# Designing a nanobody against the phosphocarrier protein HPr

The surface this nanobody covers on HPr, a phosphocarrier protein from Desulfovibrionales, is a patch of valine-rich strands and neighboring loops that also carries acidic side chains.

Target sequence: MTFDNQTPGAESGKTESRQVVVANEHGLHARPAGKLAQKAQAFQADILIVHDEQVVDAKSILDVLTLAAGPGEVLEIRATGSDAAEAADVLEALFKNNFEE

Starting nanobody: DVQLVESGGGLVQPGGSLRLSCAASGRTSSISALGWFRQAPGKEREFIGAILRTTDLTYYAVSEKGRFTISRDNSKNTLYLQMNSLRPEDTAVYYCAAKEKNSLSPKESYYDYWGQGTLVTVSS

Computed backbone of the complex, before any changes:
């Protein structure tokens, strides 16, 4: 049995990963960061946003703001948990819609 | 040590379409993103859009992305720009560019490699 990476989770223990782009003209500022955090908080999964070597908690607006991600920057969403796939899909869609509801 | 060569430019009438190609050679595995820029007479070079080399993730400047579409064919190391509904103001030299940084940012300074450009003239 393999045990290189032990990921918490009820079903597969897998981490879902998505690449997204900041399409907002002014970048990932307070309003889109707040929407991202709010959406992420709806899921049980642990959700991380990765940019270059920074890794932040997607559920924390303050952490997301520290990324200072500008327009066109590429981010990775890493979700781990029982609802990780759904969380990744929802957050990816949020980026694709430029944080519009 | 990446070479980019654009082709497909030429004269086209208003309302017409044109597809530009950009052939990449050399150490292309070091490239994370490729993009298109253009420079109209008397204007600064402007970003059109970019695409990641390994995925379909794209980023386009402004709201004009409905007329222009970026795609790629990795089996041919070729980047494309499909331009539809062309207007005289689209007359410009079009440049293919590539960068090692994993970003689709429009910043010109992020691009490490540039082609020599291909002229597109939209004229009645």
């Amino acid at each position: 049995m393999t045990f290189d990476n032990q990921t918490p989770g009820a079903e597969s223990g897998k981490t879902e990963s998505r690449q997204v782009v900041v399409a907002n003209e002014h970048g990932l500022h307070a309003r889109p960061a707040g929407k991202l955090a709010q959406k992420a908080q709806a899921f049980q999964a642990d959700i991380l946003i990765v940019h270059d070597e920074q890794v932040v908690d997607a559920k924390s607006i303050l952490d997301v703001l520290t990324l200072a991600a500008g327009p066109g920057e590429v981010l990775e969403i890493r979700a781990t948990g029982s609802d990780a796939a759904e969380a990744a899909d929802v957050l990816e869609a949020l980026f694709k819609n430029n944080f519009e509801e | 040590d990446v070479q980019l060569v654009e082709s497909g430019g030429g004269l086209v009438q208003p309302g017409g379409s044109l597809r530009l190609s950009c052939a990449a050679s050399g150490r292309t595995s070091s490239i994370s993103a490729l993009g298109w820029f253009r420079q109209a007479p008397g204007k600064e070079r402007e970003f059109i859009g970019a695409i990641l080399r390994t995925t379909d993730l794209t980023y386009y400047a402004v709201s004009e992305k409905g007329r222009f579409t970026i795609s790629r064919d990795n089996s041919k190391n070729t980047l494309y720009l499909q331009m539809n509904s062309l207007r005289p103001e689209d007359t410009a030299v079009y440049y293919c560019a590539a960068k090692e940084k994993n970003s689709l940012s429009p910043k010109e300074s992020y691009y490490d490699y540039w082609g020599q450009g291909t002229l597109v003239t939209v004229s009645s």

Numbering runs sequentially along each chain rather than following an antibody scheme. In the nanobody's CDR2 loop, L52 rests on target V74, L57 covers target Q19, V20, V21 and V74, and Y59 lies against target V21, A23, P71 and G72. In CDR3, L104 contacts target V21, G72 and V74, and both L104 and S105 form backbone hydrogen bonds with that glycine. K101 makes a salt bridge to target D52, while S103 hydrogen-bonds to target E73.

All structures and binding changes here are computed, not measured. Each variant mutates the incumbent, the best nanobody so far, and is compared with it.

1. What do L57T, Y59L and L104T do together? Prediction: they are strongly disfavored by the calculation. Two leucines that cover target V21 and V74 become smaller and more polar, and Y59 loses its ring. Reduced hydrophobic burial is a plausible cause, though the variant has no reliable pose to inspect.

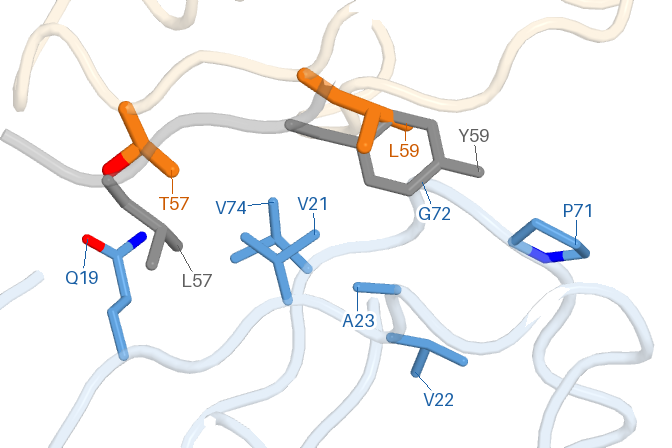
L57T and Y59L near target Q19, V21, P71 and V74, with old side chains gray, new ones orange and target residues blue. Here and below, any dashes link polar atoms that lie close in one sampled model; only those that persist from model to model count as bonds in the text.

2. How do Y59E, L104A and P106L fare? Prediction: the computed effect is large and negative. No dependable binding arrangement emerges. Glutamate would bring charge to target V21 and P71, and alanine would cover less of the target's valines. P106 only grazes target P71 in the incumbent.

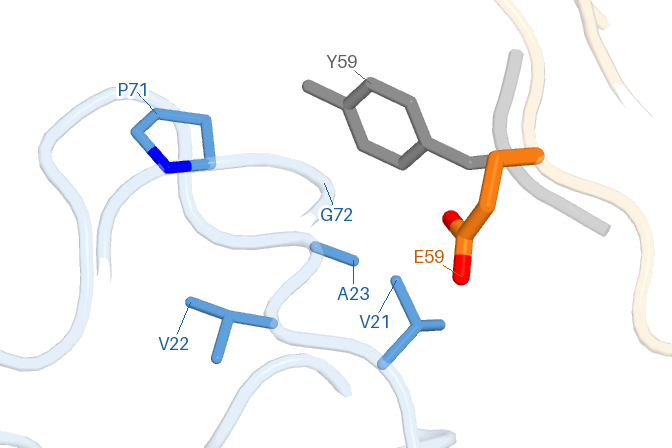
Y59E, overlaid on the earlier pose, beside target V21, A23 and P71.

3. What about L57K, Y59H and P106Y? Prediction: the set is expected to diminish binding sharply. The new contacts are uncertain, but lysine's charge may suit the target valines under L57 poorly, and histidine offers a smaller, more polar ring than tyrosine.

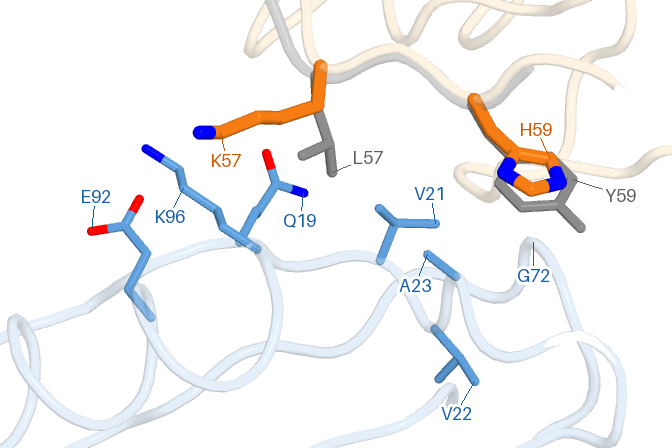
Y59H and L57K, overlaid on the earlier pose, near target Q19, V21 and A23.

4. What follows from Y59L, N102V and Y110N? Prediction: the combination is computed to be unfavorable. Its placement is unresolved. In the incumbent, N102 and Y110 only brush the target, so suspicion falls on losing the broad ring of Y59, although that mutation is not isolated.

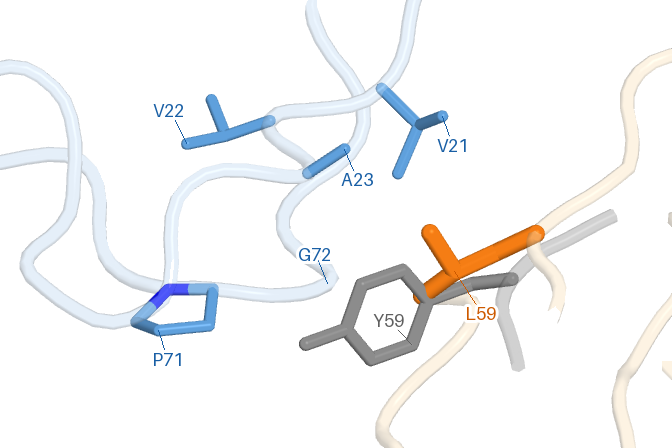
Y59L beside target V21, A23, P71 and G72.

5. How does CDR3 respond to S103L, S105A and P106W? Prediction: these are expected to destabilize the complex greatly. Leucine cannot replace the side-chain hydrogen bond from S103 to target E73, and tryptophan may crowd target P71. Without a trustworthy pose, the cause stays open.

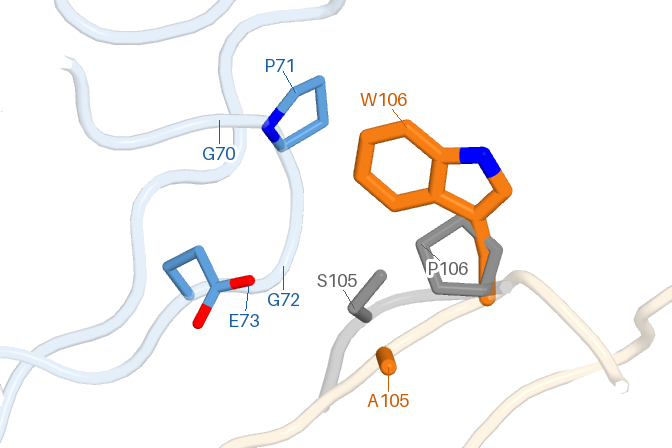
P106W and S105A, overlaid on the earlier pose, near target P71, G72 and E73.

6. What happens with L57V, S105K and Y110E? Prediction: computed binding is essentially unchanged, so the starting design stays. V57 keeps target Q19 and V21 but loses V20 and V74. K105 retains the backbone bond and adds a salt bridge to target E73, which loses its hydrogen bond with S103 and its light contact with position 110. L52 and N102 pick up packing, so gains and losses may cancel.

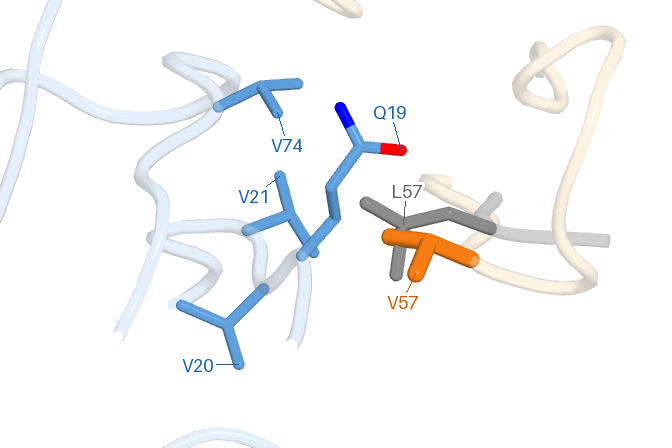
L57V beside target Q19, V20, V21 and V74.

7. And with N102L, S105R and Y110E? Prediction: this variant is expected to boost binding, and it becomes the incumbent. R105 keeps the backbone bond to target G72, lies against G72 and E73, and forms a salt bridge with the latter. The S103 hydrogen bond disappears, L102 touches only lightly, and E110 makes no lasting contact. Pairing charges while keeping L57 may explain the gain, but no mutation is tested alone.

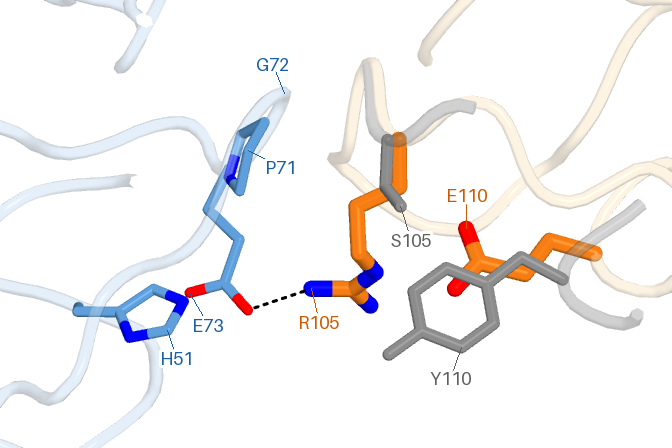
S105R and Y110E with target H51, P71, G72 and E73.

8. What comes of S30T, T55S and P106G? Prediction: the calculation strongly favors them, and all three carry forward. The contacts do not explain why. Position 30 stays off the target, position 55 still grazes target Q19, and G106 gives up a slight touch on target P71. L52 and R105 even lose some packing, though the salt bridge from R105 survives.

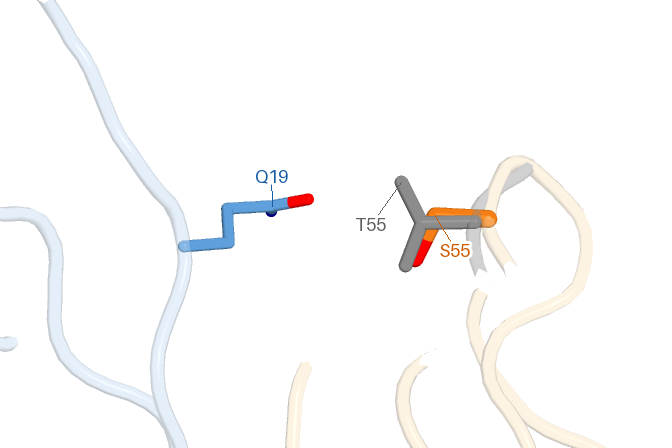
T55S beside target Q19.

9. Where do L57V, Y59Q and L104F lead? Prediction: the effect on modelled binding is strongly negative. All three original residues contact target V21, and the variant has no settled pose. Since L57V appears in the neutral sixth variant, the polar glutamine or bulky phenylalanine seems the likelier problem.

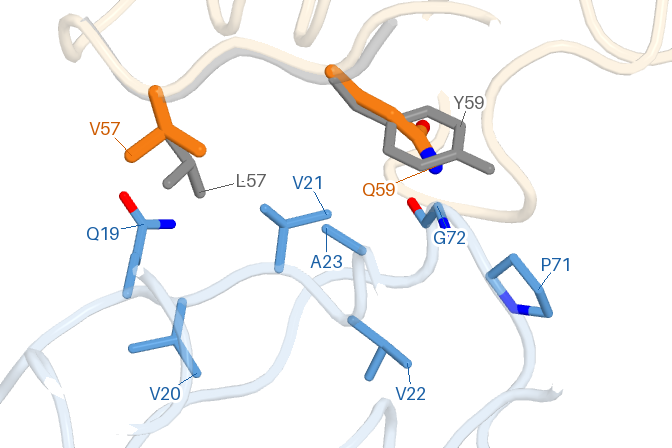
Y59Q and L57V, overlaid on the earlier pose, near target Q19, V21 and P71.

10. What is the effect of L57F, S103D and R105S? Prediction: they are computed to be highly unfavorable. Serine cannot sustain the salt bridge to target E73, aspartate may repel that same residue, and phenylalanine may fit poorly in leucine's place. The modelled geometry is too uncertain to separate these ideas.

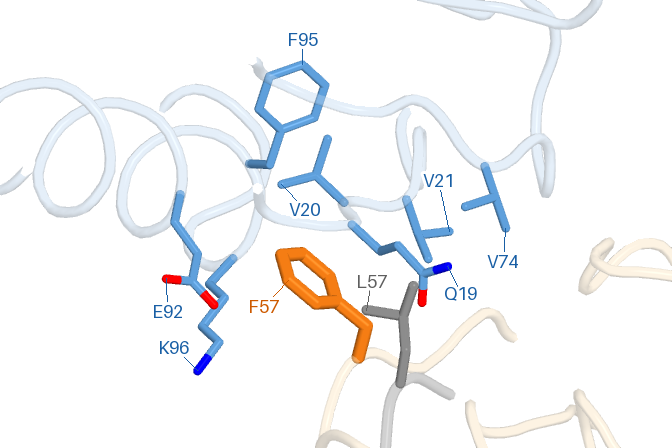
L57F with target Q19, V20, V21 and V74.

11. How do S55T, Y59R and L102Q compare with the incumbent? Prediction: they are expected to diminish binding substantially. Where tyrosine spans target V21, A23, P71 and G72, arginine reaches only G72, and R105 loses its backbone bond. Q102 keeps the contact that L102 now makes with target V74 and adds a hydrogen bond to target Q19. Neither that bond nor renewed packing by L52 appears to compensate.

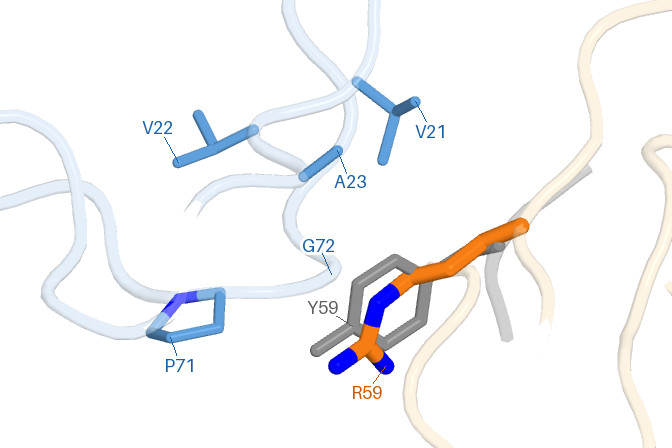
Y59R beside target V21, A23, P71 and G72.

12. What if the mutations are L57M, L102K and S103L? Prediction: the calculation heavily disfavors them. The nanobody cannot be placed with confidence. Lysine would put a charge where L102 meets target V74, and flexible methionine may cover the target valines less snugly than L57.

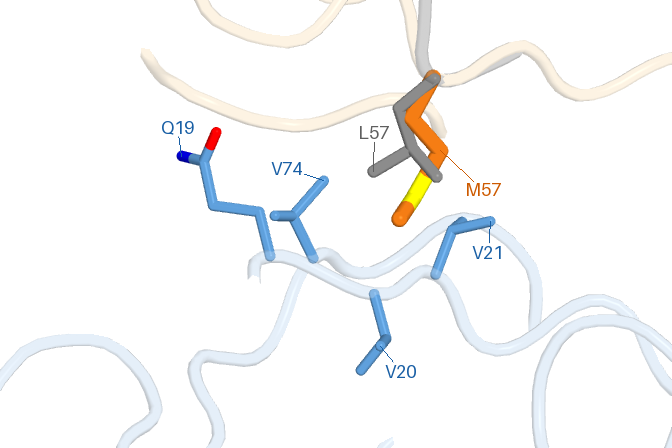
L57M, overlaid on the earlier pose, beside target Q19, V21 and V74.

13. What do L57I, T58W and R105F bring? Prediction: a large destabilization of the modelled complex. Phenylalanine lacks the charge to pair with target E73, isoleucine reshapes a packing side chain, and tryptophan adds bulk where T58 skims target V21. Any could contribute, as the new contacts are undetermined.

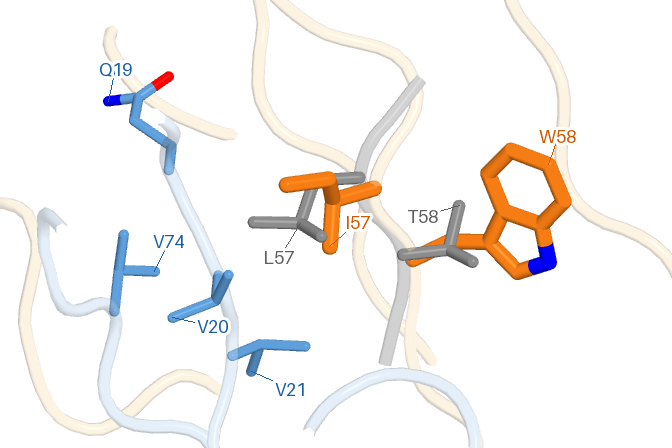
L57I and T58W, overlaid on the earlier pose, near target Q19, V21 and V74.

14. How about S55T, L104V and R105G? Prediction: the computed effect is markedly negative. No clear pose results. Valine has less reach toward target V21 and V74, while glycine removes the salt bridge and may loosen the backbone that pairs with target G72.

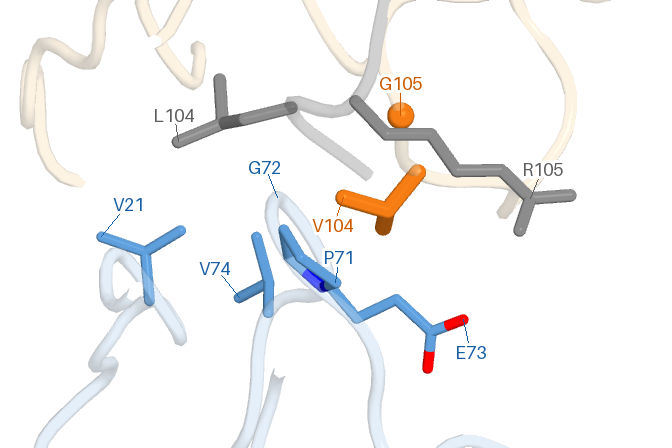
L104V and R105G, overlaid on the earlier pose, near target V21, G72, E73 and V74.

15. What results from T28I, K99R and K107I? Prediction: they are computed to be favorable, making this variant the incumbent. None of these positions has a steady target contact before or after, so the contacts leave the gain unexplained.

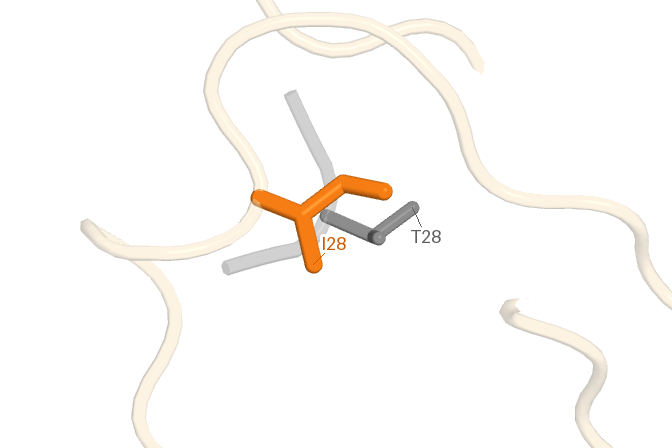
T28I, with no target residue close enough to draw.

16. What do S55H, S103P and R105S change? Prediction: binding is expected to diminish greatly. Serine again forfeits the salt bridge to target E73, and proline could distort the loop beside the backbone bonds to target G72. No reliable structure is available to check this.

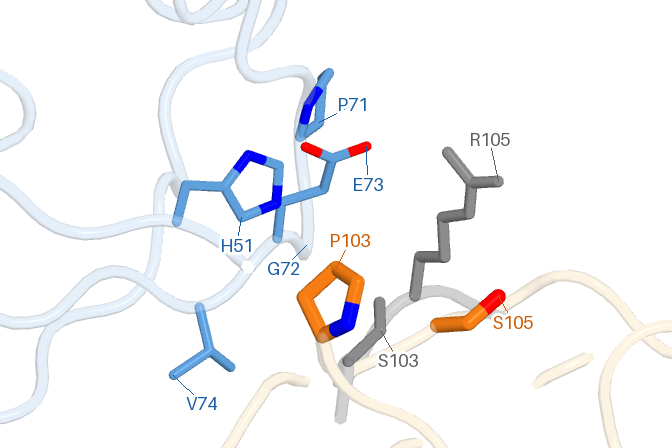
S103P and R105S, overlaid on the earlier pose, near target G72, E73 and V74.

17. How do Y59Q, S103R and L104N perform? Prediction: they are strongly disfavored by the calculation. Polar amides replace two side chains that cover target V21, probably sacrificing hydrophobic burial, while arginine adds bulk at a lightly touching position. The resulting arrangement is uncertain.

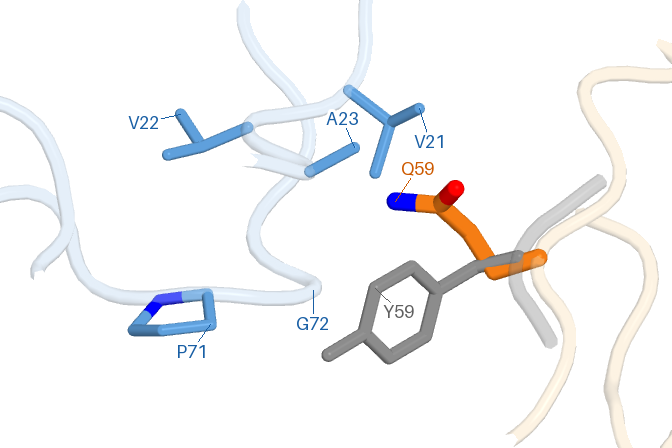
Y59Q, overlaid on the earlier pose, beside target V21, A23 and P71.

The best design overall is variant 15, which the calculation strongly favors over the start. It carries T28I, S30T, T55S, K99R, N102L, S105R, P106G, K107I and Y110E, and its interface is predicted with confidence.

Final nanobody: DVQLVESGGGLVQPGGSLRLSCAASGRISTISALGWFRQAPGKEREFIGAILRTSDLTYYAVSEKGRFTISRDNSKNTLYLQMNSLRPEDTAVYYCAAREKLSLRGIESEYDYWGQGTLVTVSS

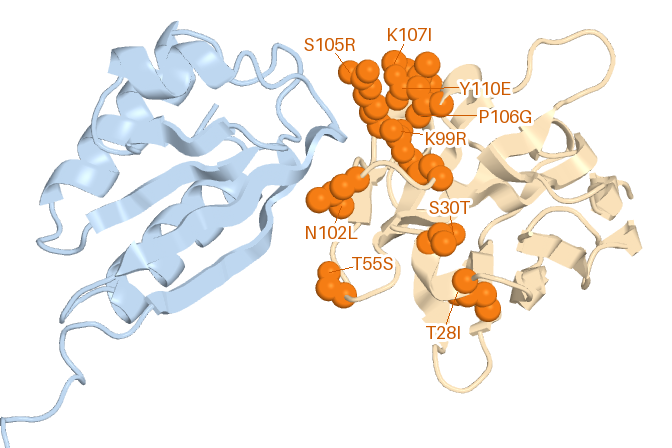
The final complex, with the target pale blue, the nanobody pale orange and side chains that differ from the start as orange spheres.

For this target, the predictions favor hydrophobic cover over its V21 and V74, supplied by nanobody L57 and L104, with L102 also meeting V74. They favor a broad tyrosine ring at nanobody position 59, spanning target V21, A23, P71 and G72. The backbone at nanobody positions 104 and 105 pairs with target G72, and a long, positive side chain at 105, arginine in the best design, reaches target E73.

The predictions argue against replacing Y59, L104 or R105, since every variant that does so is disfavored. The same holds for S103, despite its light contact, and the only L57 replacement in a neutral variant is valine. Because mutations always come in groups, these preferences are inferences. The favored pattern keeps the hydrophobic center, backbone pairing and salt bridge intact while varying peripheral positions, where predicted gains can arise without new contacts.